# Redesigning a nanobody against an archaeal AsnC-type protein

Target, an archaeal HTH asnC-type domain-containing protein: MKELKTIDYKLLSELMKNSHRSDRQLAKALGVSQPTITRRRSMLEKNYINGYTIIPKFGKIGYELASFTFLKSKLRERNGNGKNGNVDKLKSWYENQSNVVLVQDGRGMGWDLLSISFHKNFSDYANFMRKQEEDLSDLIIESETFHADLHNGESIKPFHLKYLSESG

Starting nanobody: QVQLVESGGGLVQAGGSLRLSCVVSGSISGVSYMGWYRQAPGKQRELVAAILSDGETYYVDSVKGRFTISKDNAKKTVYLQMNSLKPEDTADYFCNLFRSGGGFEFVWGQGTQVTVSS

Here is the predicted structure of the unmutated complex.
């Protein structure tokens, strides 16, 4: 694995603050040549950056709920039962759910999965959970959901990666 | 085994009221929410109202201010008070619950018909 240089960490930090800047602007901010920024950004994009996107104002684009669902699943049942088939079914099912932005395996409090989904309203959430029960009940043992109301509120601290780039 | 039995449907004139009841047979442990859905002929079943285990309620916009969902945990019963009924409210009404603790399942009642005449 090729080690990151000091300039690479500085460049990552600047991109986490605001990636909507040209290589010329980044070069000026970091005190290096634009060709240097272009080369290092290209390397980072290939090896260290998963992509670029935006963080929209979710309530303003029609989402009333963000739902954080902890799941206890049968994926930890690896004792000779279709282990790869269960993972593949789960992956395939969630890939078809455009409103689900994250499914992460993990551990804690008896849970082994976390999903994060966005819904227009509670009815949309209820319909989504019904589909999930119909299609995945053979893989899901139980769940617990925390709902965040998006249409009236600003978060106490809105999600953003810029916080990781700020000097501590 | 959890079963849901609805009652209280019937024929009512526009502007009238009905109170639907849903009695739960079996354990209500681990229930995330209970709710009422309705289905008009040729249409998909839609959520009308829901009540979460902590008492928070949700309503579809078309019934807000007219319908009230409530529960009595001691009687294991969920109610839907329907006021100012309109012909558009005519449907089969289904009680449901979603158990997410100690299980992962939706349970449905068999439904009760509500007909609102003009």

Residues are numbered sequentially along each chain, not by an antibody scheme. Every structure is predicted, and each reported effect rests on a computed assessment of the interface rather than on measurement.

The site combines a helical stretch of the target, from F122 to E133, with a strand from I141 to E144. Binder Y33 (CDR1), L47 (framework), and A50, L52 and Y58 (CDR2) gather around target F122. Binder F98, F104 and F106 (CDR3) meet target M129, and framework W108 lies against target R130. CDR3 also hydrogen-bonds to the strand. The starting nanobody is the current lead until a variant outranks it.

## Round 1: Y58W + F106D

Binder Y58 rests on target F122, and binder F106 covers target M129, R130 and E133. Binding is evaluated for Y58W + F106D, which is predicted to hurt it severely.

The variant has no reliable pose. Aspartate may be a poor fit because it puts negative charge beside target E133 and leaves M129 less covered, but the two replacements cannot be judged separately here.

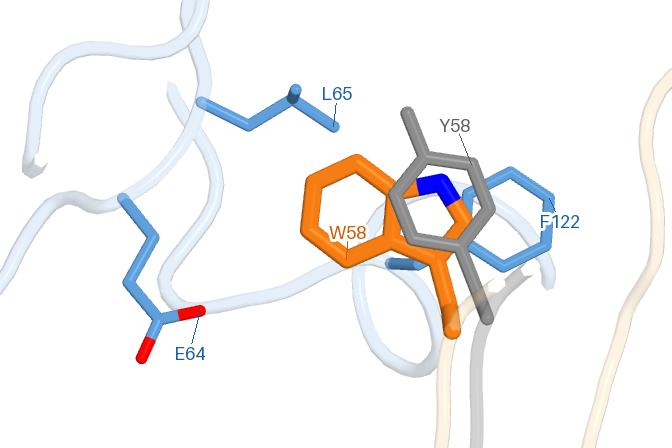
Y58W near target E64, L65 and F122, with the old side chain gray, the new one orange and target residues blue. Dashes in these pictures mark polar contacts in a single prediction; the discussion ignores those that don't recur across predictions.

## Round 2: Y58R + S100R

Binder Y58 contacts target F122, while S100 in CDR3 packs against target S143 and hydrogen-bonds to its backbone. Relative to the current lead, Y58R + S100R makes the predicted interaction much weaker.

The model cannot place this variant with confidence. Either an aromatic contact lost at 58 or crowding at 100 could be responsible.

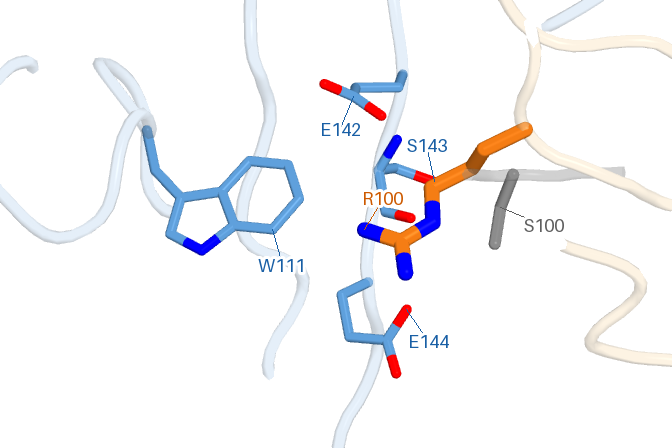
S100R, overlaid on the earlier pose, with target W111, E142, S143 and E144.

## Round 3: S100R + F106A

Binder S100 holds the strand at target S143, and F106 lies across target M129, R130 and E133. With S100R + F106A, the modelled complex seems far more loosely bound.

No dependable arrangement emerges. One replacement adds bulk at the strand and the other removes it at the helix, so the cause is ambiguous.

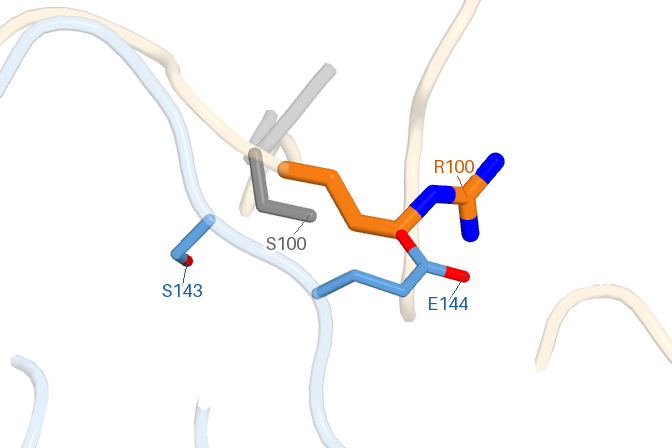
S100R, overlaid on the earlier pose, beside target S143 and E144.

## Round 4: S100R

This round changes only binder S100, whose backbone and hydroxyl both bond to the backbone of target S143. Per the model, binding after S100R moves sharply downward from the current lead.

The pose is again uncertain, and this replacement alone is enough to account for rounds 2 and 3. Serine probably suits the close approach of the two backbones, where arginine may lack room despite the nearby target glutamates.

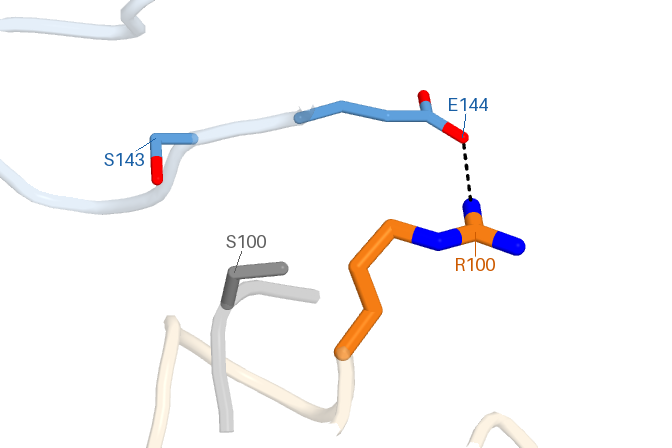
S100R next to target S143 and E144.

## Round 5: G103S

Binder G103, in CDR3, only grazes target I141, E142 and S143. For binding to the target, G103S is predicted to be beneficial, and the variant becomes the current lead.

Serine brushes the same residues just as lightly, so the contacts do not explain the gain. It may make the glycine-rich loop less floppy.

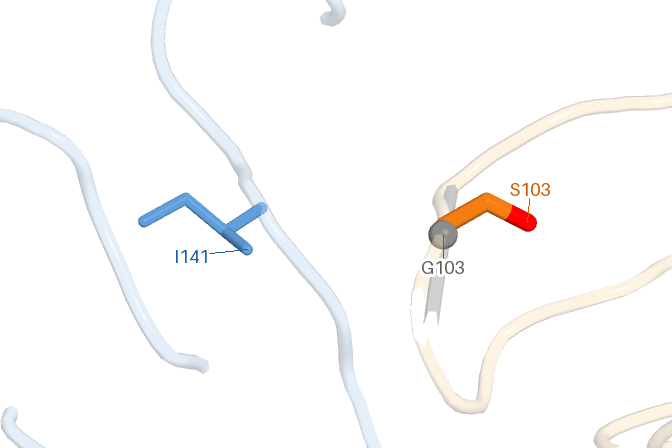
G103S beside target I141.

## Round 6: Y58G + S103K

Binder Y58 sits against target F122, and S103 skims target I141 to S143. Evaluated together, Y58G + S103K is expected to hurt binding badly, so Y58 and S103 stay.

There is no trustworthy pose to inspect. Glycine takes away a ring beside target F122, while lysine adds a long, charged chain to the loop. Either could matter.

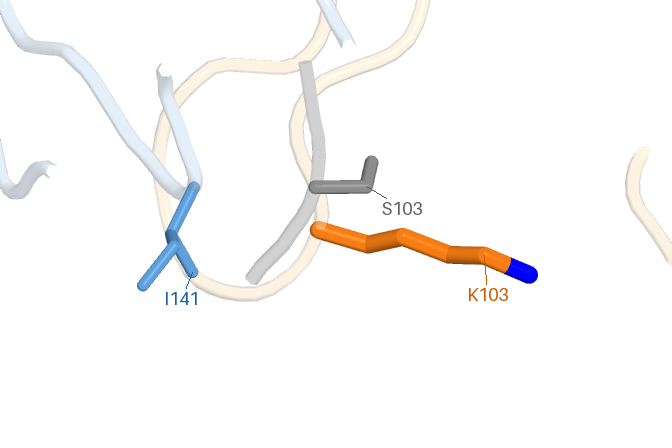
S103K beside target I141.

## Round 7: Y58E + G101L + E105D

Binder Y58 packs against target F122. In CDR3, G101 lightly touches target E142 and S143, and E105 lightly touches target E133. Relative to the current lead, Y58E + G101L + E105D makes the computed interaction far weaker.

The binder finds no clear placement. Glutamate is a plausible misfit against a phenyl ring, though none of these replacements is isolated.

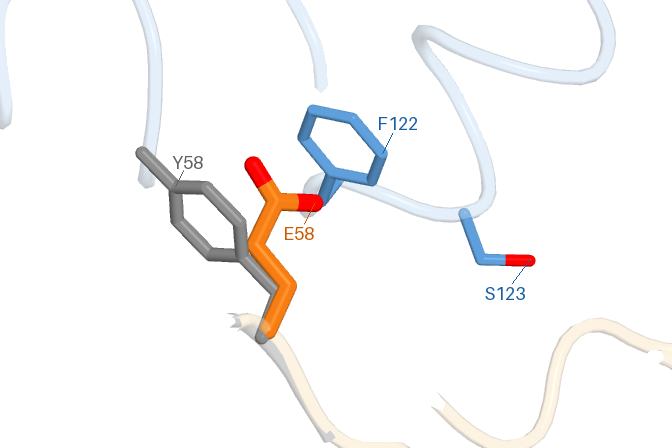
Y58E, overlaid on the earlier pose, with target F122 and S123.

## Round 8: F104S + F106R

Binder F104 bridges helix and strand, touching target M129, Q132, E133, I140, E142 and S143. Binder F106 adjoins it on target M129, R130 and E133. With F104S + F106R, the predicted complex seems much more loosely bound.

The pose is unresolved. Both rings give way to polar side chains, which probably dismantles the hydrophobic cover over target M129.

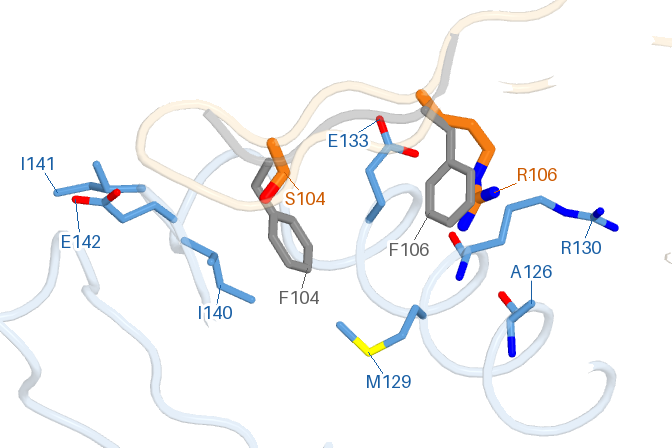
F104S + F106R, overlaid on the earlier pose, with target A126, M129, R130, E133 and I140 to E142.

## Round 9: G102Y

Binder G102, in CDR3, makes a backbone hydrogen bond to target E142. Per the model, binding after G102Y drops steeply below that of the current lead.

No convincing pose remains. Tyrosine can in principle make the same backbone bond, so the likelier problem is its bulk, or a turn geometry that needs glycine.

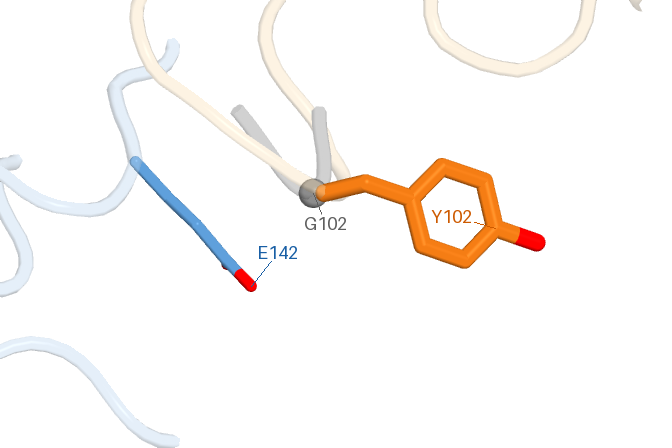
G102Y next to target E142.

## Round 10: E56R + Y58F + G101R

In CDR2, binder E56 has no persistent partner and Y58 contacts target F122. Binder G101 grazes target E142 and S143. For binding, E56R + Y58F + G101R is computed to be beneficial, and all three replacements enter the current lead.

Binder R101 packs against target W111 and E144 and forms salt bridges with E142 and E144. Binder F58 keeps the contact with target F122, and R56 just reaches target H147. Binder S100 stops packing on target S143 but retains its hydrogen bonds. Pairing arginine with the acidic strand is the most evident explanation, although the gain belongs to the combination.

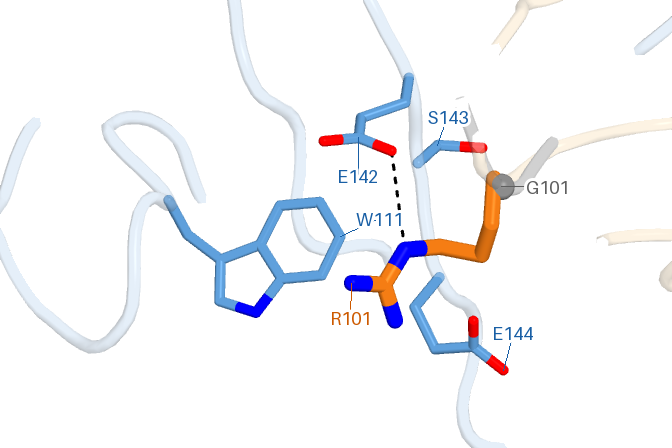
G101R with target W111, E142, S143 and E144.

## Round 11: R56I + F106G

Binder R56 brushes target H147, and F106 covers target M129, R130 and E133. On evaluation, R56I + F106G is predicted to hurt binding, and the current lead stands.

Binder I56 has no lasting contact, and G106 offers only a backbone hydrogen bond to target E133. Binder Y33 picks up target A126 and binder F98 picks up target E133. These additions apparently fail to make up for the missing ring, though R56I may share in the loss.

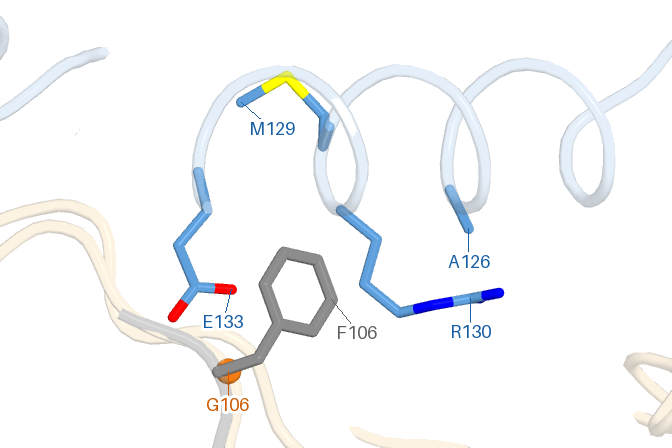
F106G with target A126, M129, R130 and E133.

## Round 12: F104E + E105L

Binder F104 lies between the target's helix and strand, touching M129 and I140 among others, while E105 only skims target E133. Relative to the current lead, F104E + E105L makes the modelled interaction much weaker.

The placement is unreliable. Glutamate at 104 would trade hydrophobic packing for a negative charge near target E133 and E142, making it the likelier cause, but E105L is not tested alone.

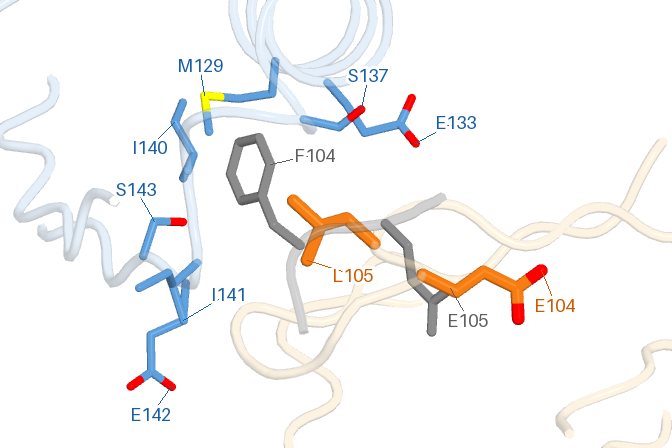
F104E + E105L, overlaid on the earlier pose, with target M129, E133, S137 and I140 to S143.

## Round 13: Y33F

Binder Y33, in CDR1, leans on target F122. With Y33F, the predicted complex seems about as tightly bound, and the current lead is kept.

Phenylalanine holds target F122 and also touches A126. The tyrosine hydroxyl therefore appears dispensable.

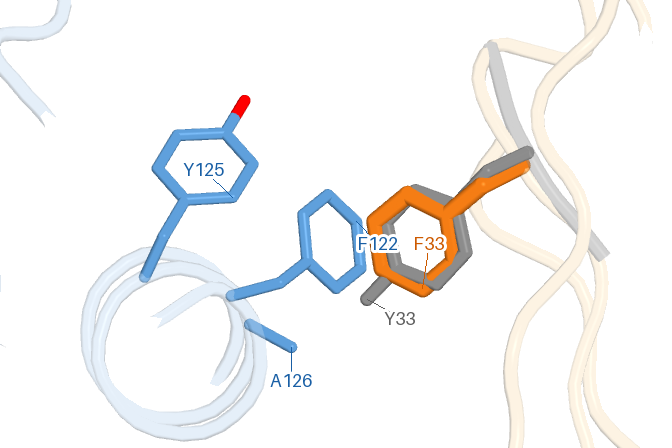
Y33F with target F122, Y125 and A126.

## Round 14: Y33W

Binder Y33, still against target F122, now receives a larger ring. Per the model, binding after Y33W moves neither up nor down appreciably, so tyrosine stays.

Tryptophan likewise contacts target F122 and A126. The position seems to have room for different aromatics without rewarding extra size.

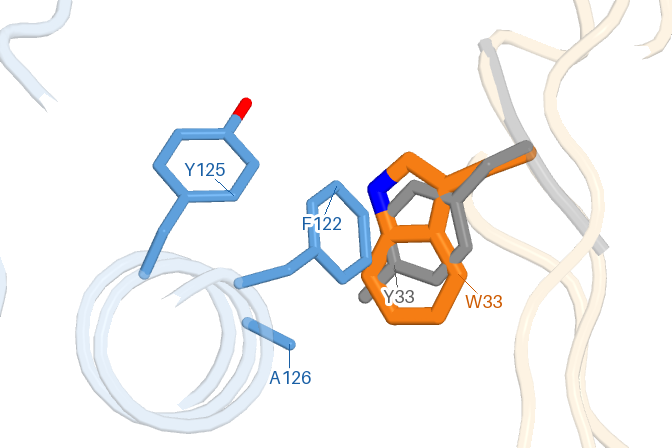
Y33W with target F122, Y125 and A126.

## Round 15: Y33V + R101S

Binder Y33 contacts target F122, and R101 lies on target W111 while pairing with E142 and E144. For binding, Y33V + R101S is predicted to be highly detrimental.

The model settles on no credible pose. Serine cannot make the salt bridges, and valine may be too short to replace the ring. Earlier leads manage with glycine at 101, so lost charge may not be the whole explanation.

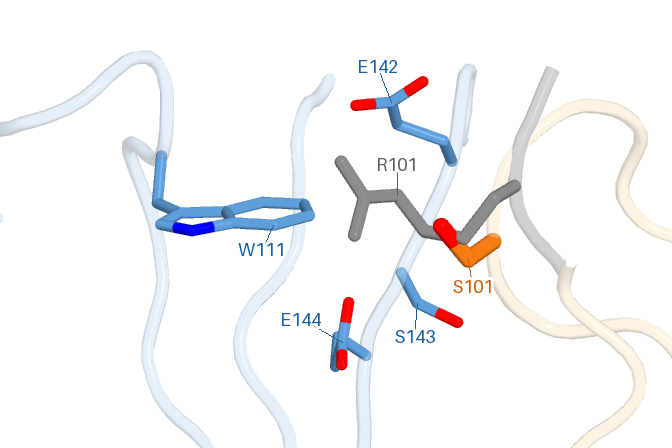
R101S with target W111, E142, S143 and E144.

## Round 16: Y33F + F58W

Binder Y33 and F58 both pack against target F122. Binding is evaluated for Y33F + F58W, which is predicted to help, and the pair joins the current lead.

Binder F33 touches target F122 and A126, while W58 spreads across target N121, F122 and S123. Because Y33F alone is neutral, the broader tryptophan ring probably supplies the gain, perhaps in concert with F33. This also points toward F106D as the problem in round 1, although the background differs.

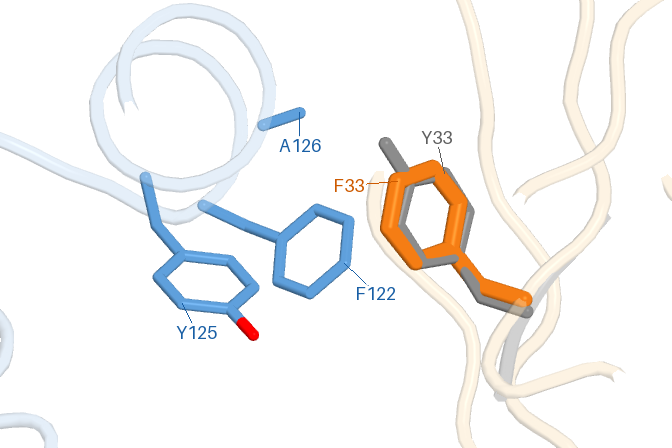
Y33F with target F122, Y125 and A126.

## Round 17: F104N + F106V

Binder F104 spans the site from target M129 to S143, and F106 rests on target M129, R130 and E133. Relative to the current lead, F104N + F106V makes the expected interaction far weaker.

Binder N104 retains only its packing on target I140 and adds a backbone hydrogen bond to I141. Binder V106 still touches target R130 and E133. Neither reaches target M129, suggesting that a new hydrogen bond and a small hydrophobe cannot stand in for the rings.

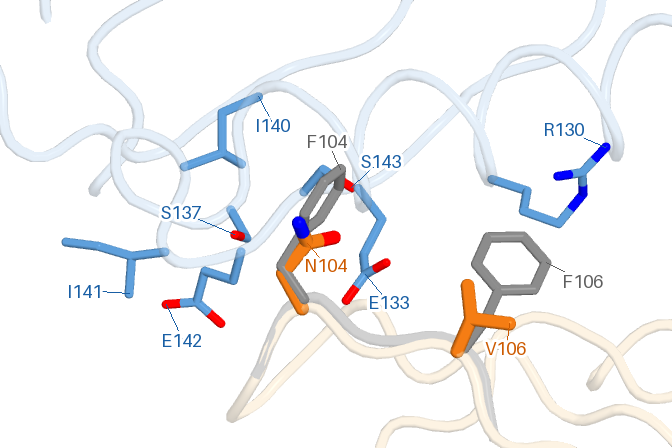
F104N + F106V with target R130, E133, S137 and I140 to S143.

## Round 18: F106R

Binder F106, the partner of target M129, R130 and E133, is replaced on its own. With F106R, the modelled complex seems much more loosely bound, and phenylalanine is retained.

Binder R106 packs on target R130 and forms a salt bridge with E134, but gives up M129 and E133. Binder F98 gains target E133, while binder W108 loses target R130. The new ion pair apparently cannot repay the lost packing.

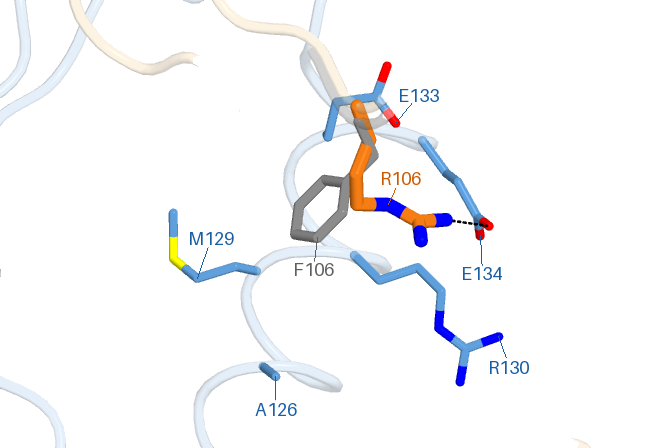
F106R with target A126, M129, R130, E133 and E134.

## The resulting design

The best design overall comes from round 16 and differs from the start by Y33F + E56R + Y58W + G101R + G103S. It is predicted to bind far better than the starting nanobody, and its modelled interface is confident.

Final sequence: QVQLVESGGGLVQAGGSLRLSCVVSGSISGVSFMGWYRQAPGKQRELVAAILSDGRTWYVDSVKGRFTISKDNAKKTVYLQMNSLKPEDTADYFCNLFRSRGSFEFVWGQGTQVTVSS

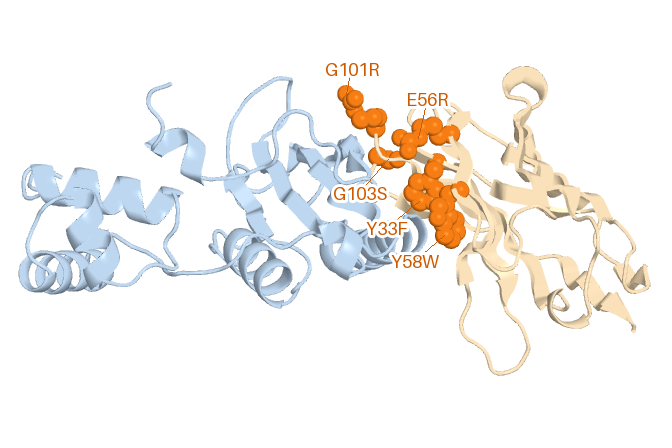
The whole final complex, with the target pale blue, the binder pale orange and side chains that differ from the start as orange spheres.

## What this target wants from a binder

Around target F122, the predictions favor a hydrophobic cluster of binder L47, A50 and L52 with aromatics at 33 and 58. Tyrosine, phenylalanine and tryptophan perform alike at 33, while tryptophan appears best at 58. Non-aromatic residues at either position occur only in poorly ranked combinations.

Over target M129, they favor phenylalanine at binder 104 and 106, flanked by F98 and W108. Every variant that puts a smaller, polar or charged residue at 104 or 106 ranks lower, even when it gains a hydrogen bond or salt bridge.

Along the target strand, they favor a compact binder loop with S100 and G102 making hydrogen bonds and serine at 103. Arginine at 100 and tyrosine at 102 are to be avoided. Positive charge seems best placed at binder 101, where arginine can lie on target W111 and reach both E142 and E144.